The target was a four helix bundle protein from Verrucomicrobiae.

Target sequence: MEEREPTYDLEERTFQFALAVRLCISKFQWTKTQWSDCDQLLRSSGSVAANYIEANNAVSKPDFLFRIRIAKKEASESKLWLRLLGETSENESTQAALSVLFKESDELTRILATILRNSK

Starting nanobody, numbered sequentially: QVQLVETGGGLVQTGGSLRLSCKASGRTSSIPSVGWFRQAPGKERDFVAKISWSSGRTTYADSVKGRFTISRDNASNMVYLLMNNLKPEDTAVYYCAALTLDRISPGEYGIDEYWGQGTQVTVSS

Computed backbone of the complex, before any changes:
Amino acid sequence: MEEREPTYDLEERTFQFALAVRLCISKFQWTKTQWSDCDQLLRSSGSVAANYIEANNAVSKPDFLFRIRIAKKEASESKLWLRLLGETSENESTQAALSVLFKESDELTRILATILRNSK
Amino acid sequence: QVQLVETGGGLVQTGGSLRLSCKASGRTSSIPSVGWFRQAPGKERDFVAKISWSSGRTTYADSVKGRFTISRDNASNMVYLLMNNLKPEDTAVYYCAALTLDRISPGEYGIDEYWGQGTQVTVSS
Repeated sequence: MEEREPTYDLEERTFQFALAVRLCISKFQWTKTQWSDCDQLLRSSGSVAANYIEANNAVSKPDFLFRIRIAKKEASESKLWLRLLGETSENESTQAALSVLFKESDELTRILATILRNSK
Repeated sequence: QVQLVETGGGLVQTGGSLRLSCKASGRTSSIPSVGWFRQAPGKERDFVAKISWSSGRTTYADSVKGRFTISRDNASNMVYLLMNNLKPEDTAVYYCAALTLDRISPGEYGIDEYWGQGTQVTVSS
């Protein structure tokens, strides 16, 4: 039976996700119809990291899970904006970068869901 | 495994002071924060204070702000609760608590809750 492994790296991982989103948005050109989606993605991706930091400050299970639930919601919302930006972009380099971010947001959503499922 | 052990409880008169200690041992590098809770007879366990292990950021329940101080010593894995101007309403068993977030298997995580055995604080009139 494998021993449980500490996950203090999730704080860094969620920060790196939010950072990677910001670098992607600043690197590429966006059409006027994409501007709102970029703004929403900036907000949602940052909120994943911010809520995970708050979860790390929790000392009770209900408080922790409340923050994880929010972080999961924001990670799931980030998937939406990333998909919309990908479907509306024609540049292959842009599409590839968005696909990498989409995969990470999807994985974060699933990880956060396991925390909620396994922590009852 | 994480183990938490409280010490420093006792009997004190109204207006007095006590300092509680919480010794963390085991896999303490996986603890992001430590908190104090208290439970009076017949009541639910109430939050008192918490401190971030890494940043030292503190949060207090309104009922203890200005009277209680939480602090940490990372070198010794100790968390302290200095309780000043104690009132009979502070009479309770005091517990320290922590959470760990662990990987159960690839891509699957869960939290574990750890509590000490508690230390009795009795404030006499």

Every structure and effect reported here came from computational prediction rather than measurement.

In the first trial, Pro32→Asn, Asp102→Ile and Gly110→Pro, engineered into the starting design as the initial reference, greatly loosened predicted binding. Pro32 in CDR1 had rested against target Asn56, and Asp102 in CDR3 against target Arg4, while Gly110 only grazed the target. The variant had no reliable pose, leaving the cause unresolved.

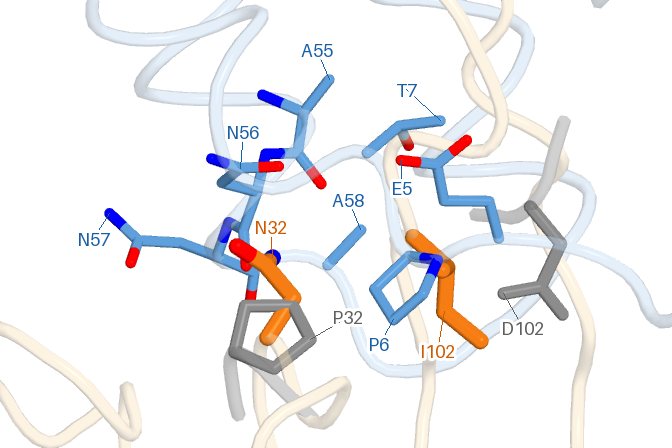
Pro32→Asn and Asp102→Ile overlaid on the reference pose near target Glu5, Pro6 and Asn56, with old side chains gray, new ones orange and target residues blue. The close-ups each come from a single predicted structure, whose polar contacts are dashed; the text goes by what most predictions agree on, which may be fewer bonds.

The complex bearing Val34→Ile, Lys50→Arg and Leu99→Asp was predicted to be far looser than the reference. Val34 had made little contact, but Lys50 in CDR2 had bonded to the target's Asn57 backbone and Asp63, and Leu99 in CDR3 had covered its Ala58, Val59, Ser60 and Phe64. No dependable pose emerged, though placing a charge on that largely nonpolar patch was plausibly costly.

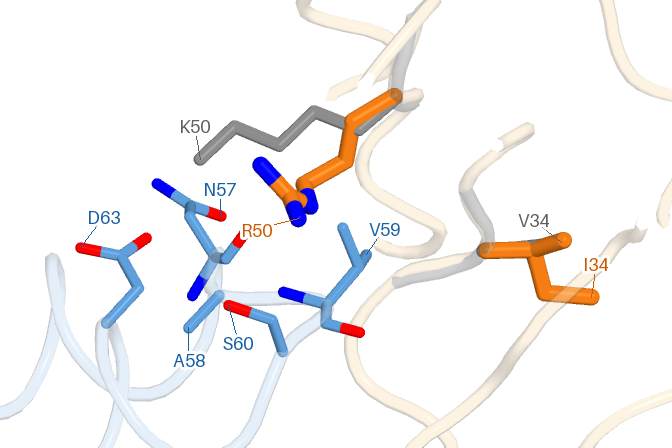
Lys50→Arg and Val34→Ile overlaid on the reference pose near target Asn57, Val59 and Asp63.

Predicted binding after the CDR3 mutations Tyr109→Leu and Glu113→Arg was much weaker. Tyr109 had lain against target Thr7, Ile111 and Ile115, and Glu113 had hydrogen-bonded to the backbone of target Lys61. The model could not place the variant confidently. Leucine may have filled the ring's space poorly, or arginine may have been repelled by the lysine.

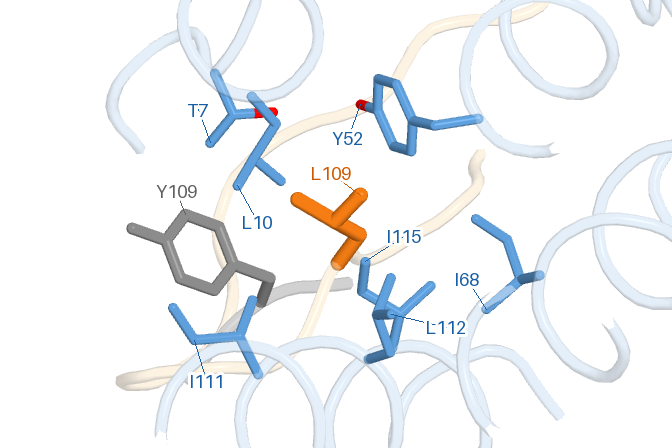
Tyr109→Leu overlaid on the reference pose near target Thr7, Ile111 and Ile115.

Introduced together, Asp102→Glu and Arg103→Glu left predicted binding about the same. Position 102 lost its contact with target Arg4, and position 103 gave up a salt bridge and a backbone hydrogen bond to target Glu5. Some packing against target residues 57 to 59 also disappeared. These contacts appeared dispensable, and the reference was kept.

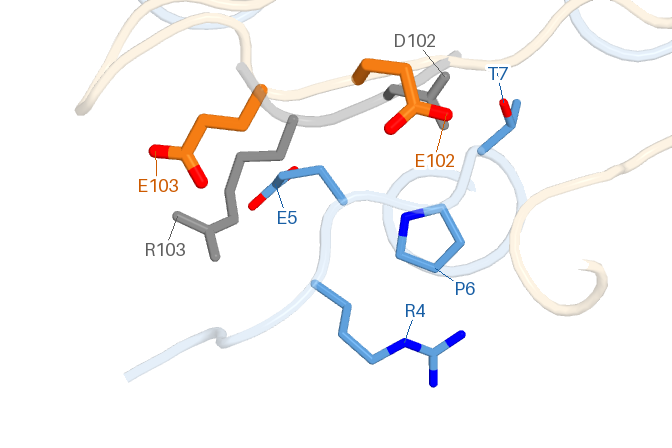
Arg103→Glu and Asp102→Glu beside target Arg4 and Glu5.

With Leu99→Gly, Asp102→Val and Glu108→Tyr, the modelled complex was far looser. Glycine removed the side chain that had reached target Phe64, and tyrosine replaced a CDR3 glutamate that had hydrogen-bonded to target Asn118. Either could have mattered, but the pose was too uncertain to tell.

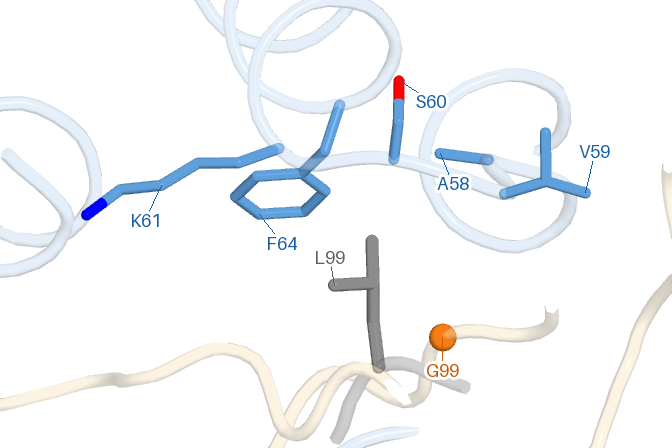
Leu99→Gly near target Ala58, Val59 and Phe64.

Binding after Pro32→Thr, Asp102→His and Glu108→Trp was predicted to be weaker. The original residues had touched target Asn56, Arg4, and Thr114 and Asn118, respectively. A bulky ring at 108 may again have suited its polar surroundings poorly, although no trustworthy pose was available to show this.

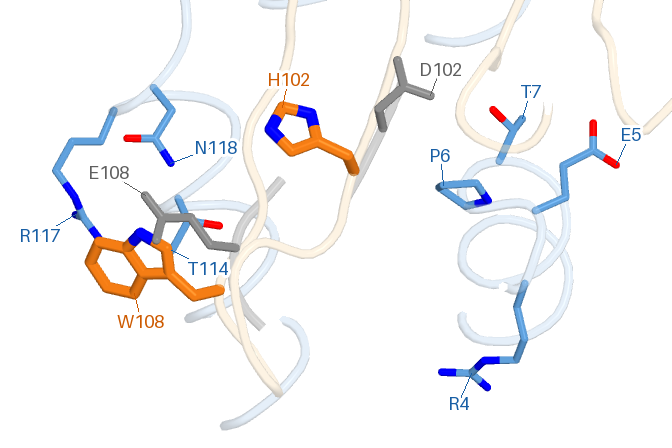
Glu108→Trp and Asp102→His near target Arg4, Thr114 and Asn118.

Engineered into the reference, Ser52→Arg, Ile104→Leu and Ile111→Leu greatly tightened predicted binding. In CDR2, Ser52 had only brushed target Asn57, whereas arginine hydrogen-bonded to it and reached target Glu11 to form a salt bridge. In CDR3, Leu111 kept the isoleucine's contacts with target Lys61, Phe64 and Ser119 and added Leu65. Leu104 still met target Asn118 but no longer Arg4, and Arg103 lost its salt bridge.

The new charge pair and broader hydrophobic packing were both plausible sources of the gain, though neither was tested alone. This variant became the reference.

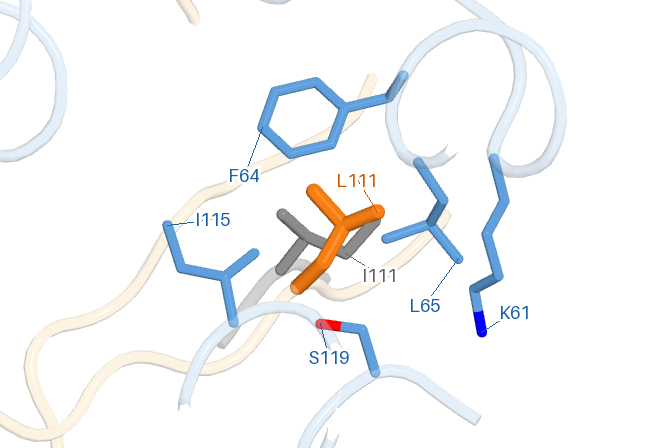
Ile111→Leu beside target Lys61, Phe64 and Leu65.

The complex bearing Pro32→Asn, Ser54→Lys and Gly110→Arg was likely tighter than the reference, and replaced it. Asn32 turned simple packing against target Asn56 into a hydrogen bond. Lys54 in CDR2 came within grazing distance of target Tyr8, and Arg110 packed against target Asn118, which glycine had scarcely reached.

The pose also shifted: Lys50 gained hydrogen bonds to the target backbone at Asn56 and Ala58, while binder Ser33 lost its contacts. Pro32→Asn had also appeared in the first trial, so its effect evidently depended on, or was outweighed by, the accompanying mutations.

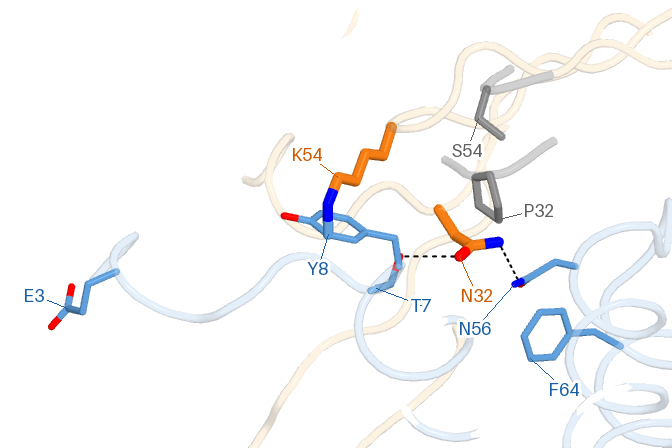
Pro32→Asn and Ser54→Lys near target Tyr8 and Asn56.

Computed binding after Arg52→Lys, Lys54→Phe and Glu108→Met was much weaker. Lys52 still touched target Asn56 but lost the salt bridge to Glu11, suggesting that arginine's reach mattered as well as its charge. Phe54 settled against target Glu5. Met108 kept the packing on target Thr114 but lost the hydrogen bond to Asn118 and a salt bridge that Glu108 had by then formed with Arg117.

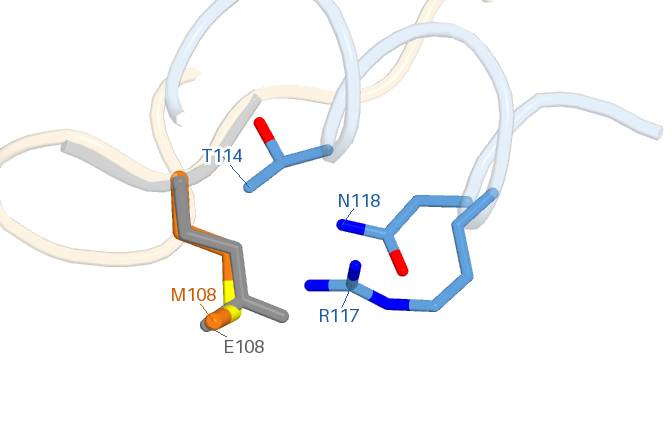
Glu108→Met beside target Thr114, Arg117 and Asn118.

Placed in the reference, Asn32→Gly, Arg110→Gln and Glu113→His sharply loosened predicted binding. They replaced residues that had engaged target Asn56, Asn118 and Lys61, respectively. Glycine could not supply asparagine's side-chain hydrogen bond, but without a credible pose the loss could not be traced to any one mutation.

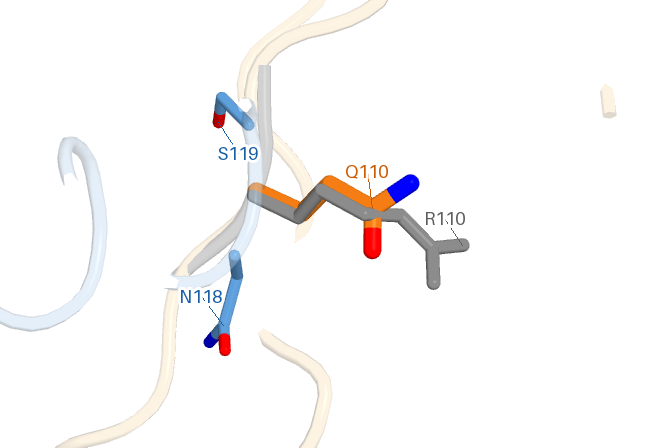
Arg110→Gln beside target Asn118 and Ser119.

The complex carrying Asn32→Gln, Glu108→Ser and Leu111→Trp was expected to be far looser than the reference. The longer Gln32 lost the hydrogen bond to target Asn56. Ser108 kept the bond to target Asn118 but not the salt bridge to Arg117. Trp111 lost target Leu65 and a backbone bond to Lys61, and binder Leu99 and Glu113 stopped packing on that lysine. Tryptophan may have been too large for this site.

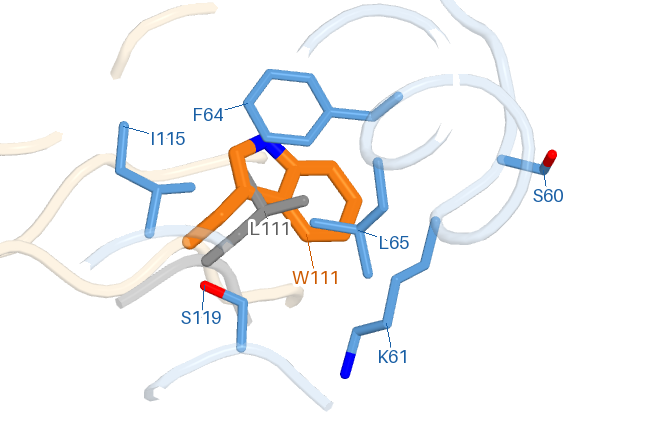
Leu111→Trp beside target Lys61, Phe64 and Leu65.

Binding after Ser30→Gly, Leu99→Phe and Gly107→Asn was modelled as weaker. Position 30 in CDR1 had no stable contact either way. Asn107 in CDR3 gained packing against the target's Glu107 and Ile111, but Phe99 lost the leucine's contact with target Lys61. Binder Leu111 also left target Leu65, and Lys50 and Glu113 each lost a hydrogen bond to the target backbone. These losses apparently outweighed the added packing.

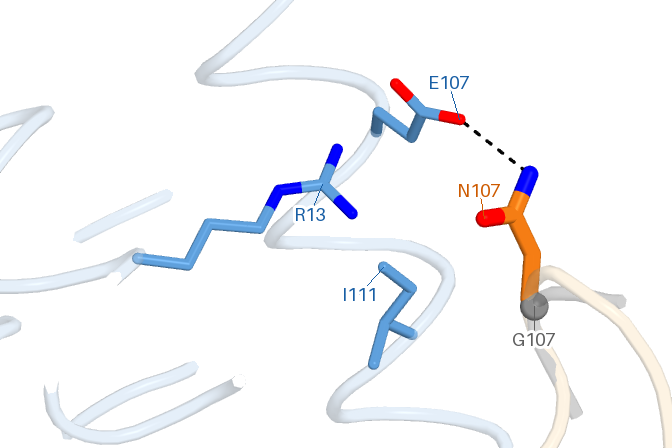
Gly107→Asn beside target Arg13, Glu107 and Ile111.

Built into the reference, Arg52→His and Leu101→Gln greatly loosened predicted binding. Arg52 had paired with target Glu11, and Leu101 in CDR3 had rested on target Ile115. No reliable pose was found, but histidine, shorter and mostly neutral, was unlikely to preserve the salt bridge, and glutamine was a polar substitute at a hydrophobic contact.

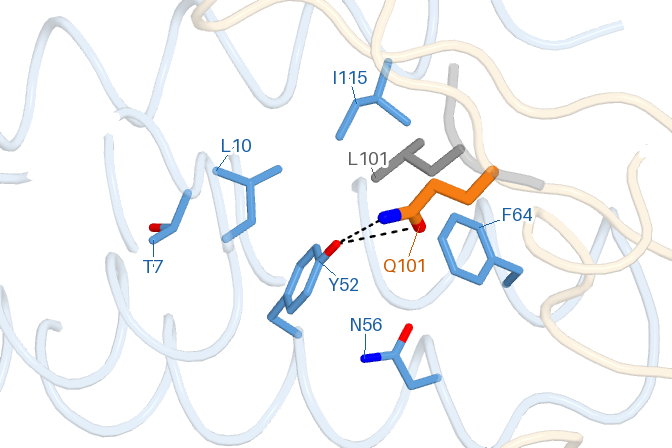
Leu101→Gln near target Thr7, Tyr52 and Ile115.

The complex with Lys54→Tyr, Arg57→Tyr and Leu101→Asn was likely much looser than the reference. The two CDR2 residues had only skimmed target Tyr8 and Glu11, whereas Leu101 had packed against target Ile115. The pose was again uncertain. A second polar replacement at 101 was consistent with a need for hydrophobicity there, though the loss of two positive charges could also have contributed.

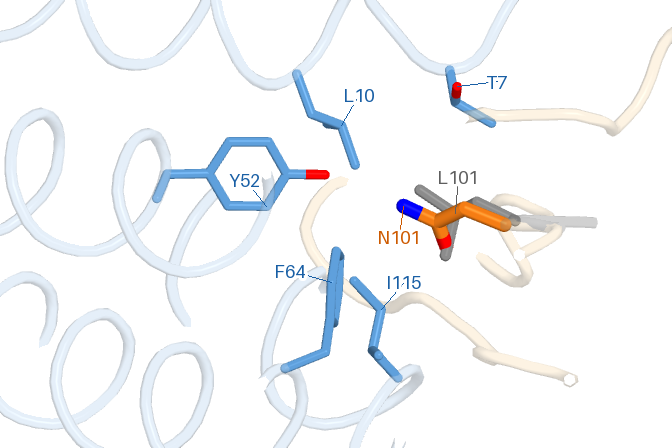
Leu101→Asn overlaid on the reference pose near target Thr7, Tyr52 and Ile115.

Predicted binding after Asp102→Glu and Glu108→Ser was stronger, and both mutations were retained. Neither residue at 102 held a stable contact. Ser108 kept the packing on target Thr114 and the hydrogen bond to Asn118 while giving up the salt bridge to Arg117, so the contacts did not explain the gain. The result did suggest that the earlier loss with Ser108 owed more to its companions, Gln32 and Trp111.

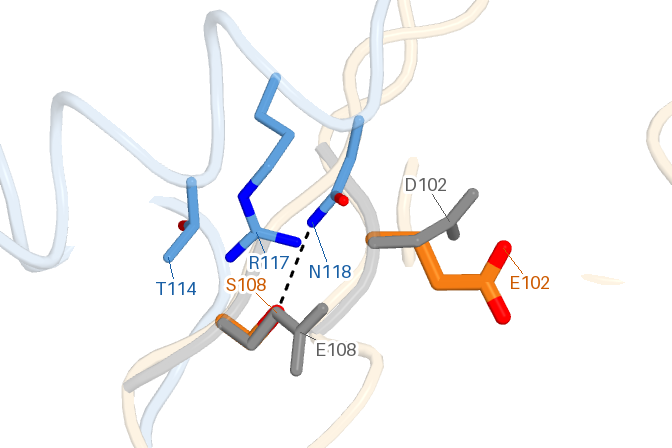
Glu108→Ser and Asp102→Glu, with target Thr114, Arg117 and Asn118.

This last variant was the best overall, with a confidently modelled interface and far stronger predicted binding than the starting design. It carried Pro32→Asn, Ser52→Arg, Ser54→Lys, Asp102→Glu, Ile104→Leu, Glu108→Ser, Gly110→Arg and Ile111→Leu.

Final sequence: QVQLVETGGGLVQTGGSLRLSCKASGRTSSINSVGWFRQAPGKERDFVAKIRWKSGRTTYADSVKGRFTISRDNASNMVYLLMNNLKPEDTAVYYCAALTLERLSPGSYRLDEYWGQGTQVTVSS

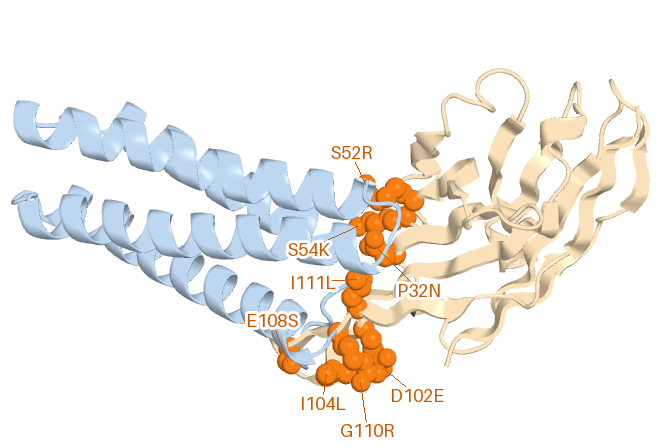
The whole final complex, with the target pale blue, the binder pale orange and side chains that differ from the start as orange spheres.

Because mutations always came in groups, the preferences at individual positions remained inferences. The predictions favored a CDR3 that met the target's nonpolar surfaces with closely fitting side chains: leucine at 111 against Phe64 and Leu65, leucine at 101 and tyrosine at 109 against Ile115, and leucine at 99 beside Ser60 and Lys61. Framework Phe37 and Phe47 covered target Val59.

Around this packing, they favored polar groups of suitable length: arginine at 52 for target Glu11, asparagine at 32 for Asn56, lysine at 50 for the backbone of Asn56 and Ala58, serine at 108 and arginine at 110 for Asn118, and glutamate at 113 for Lys61. Salt bridges to target Glu5 and Arg117 appeared expendable. The changes to avoid, each seen only in designs with weaker predicted binding, were shortening Arg52, making position 101 polar, replacing Leu99, Tyr109 or Glu113, and putting bulky hydrophobic residues at 108 or tryptophan at 111.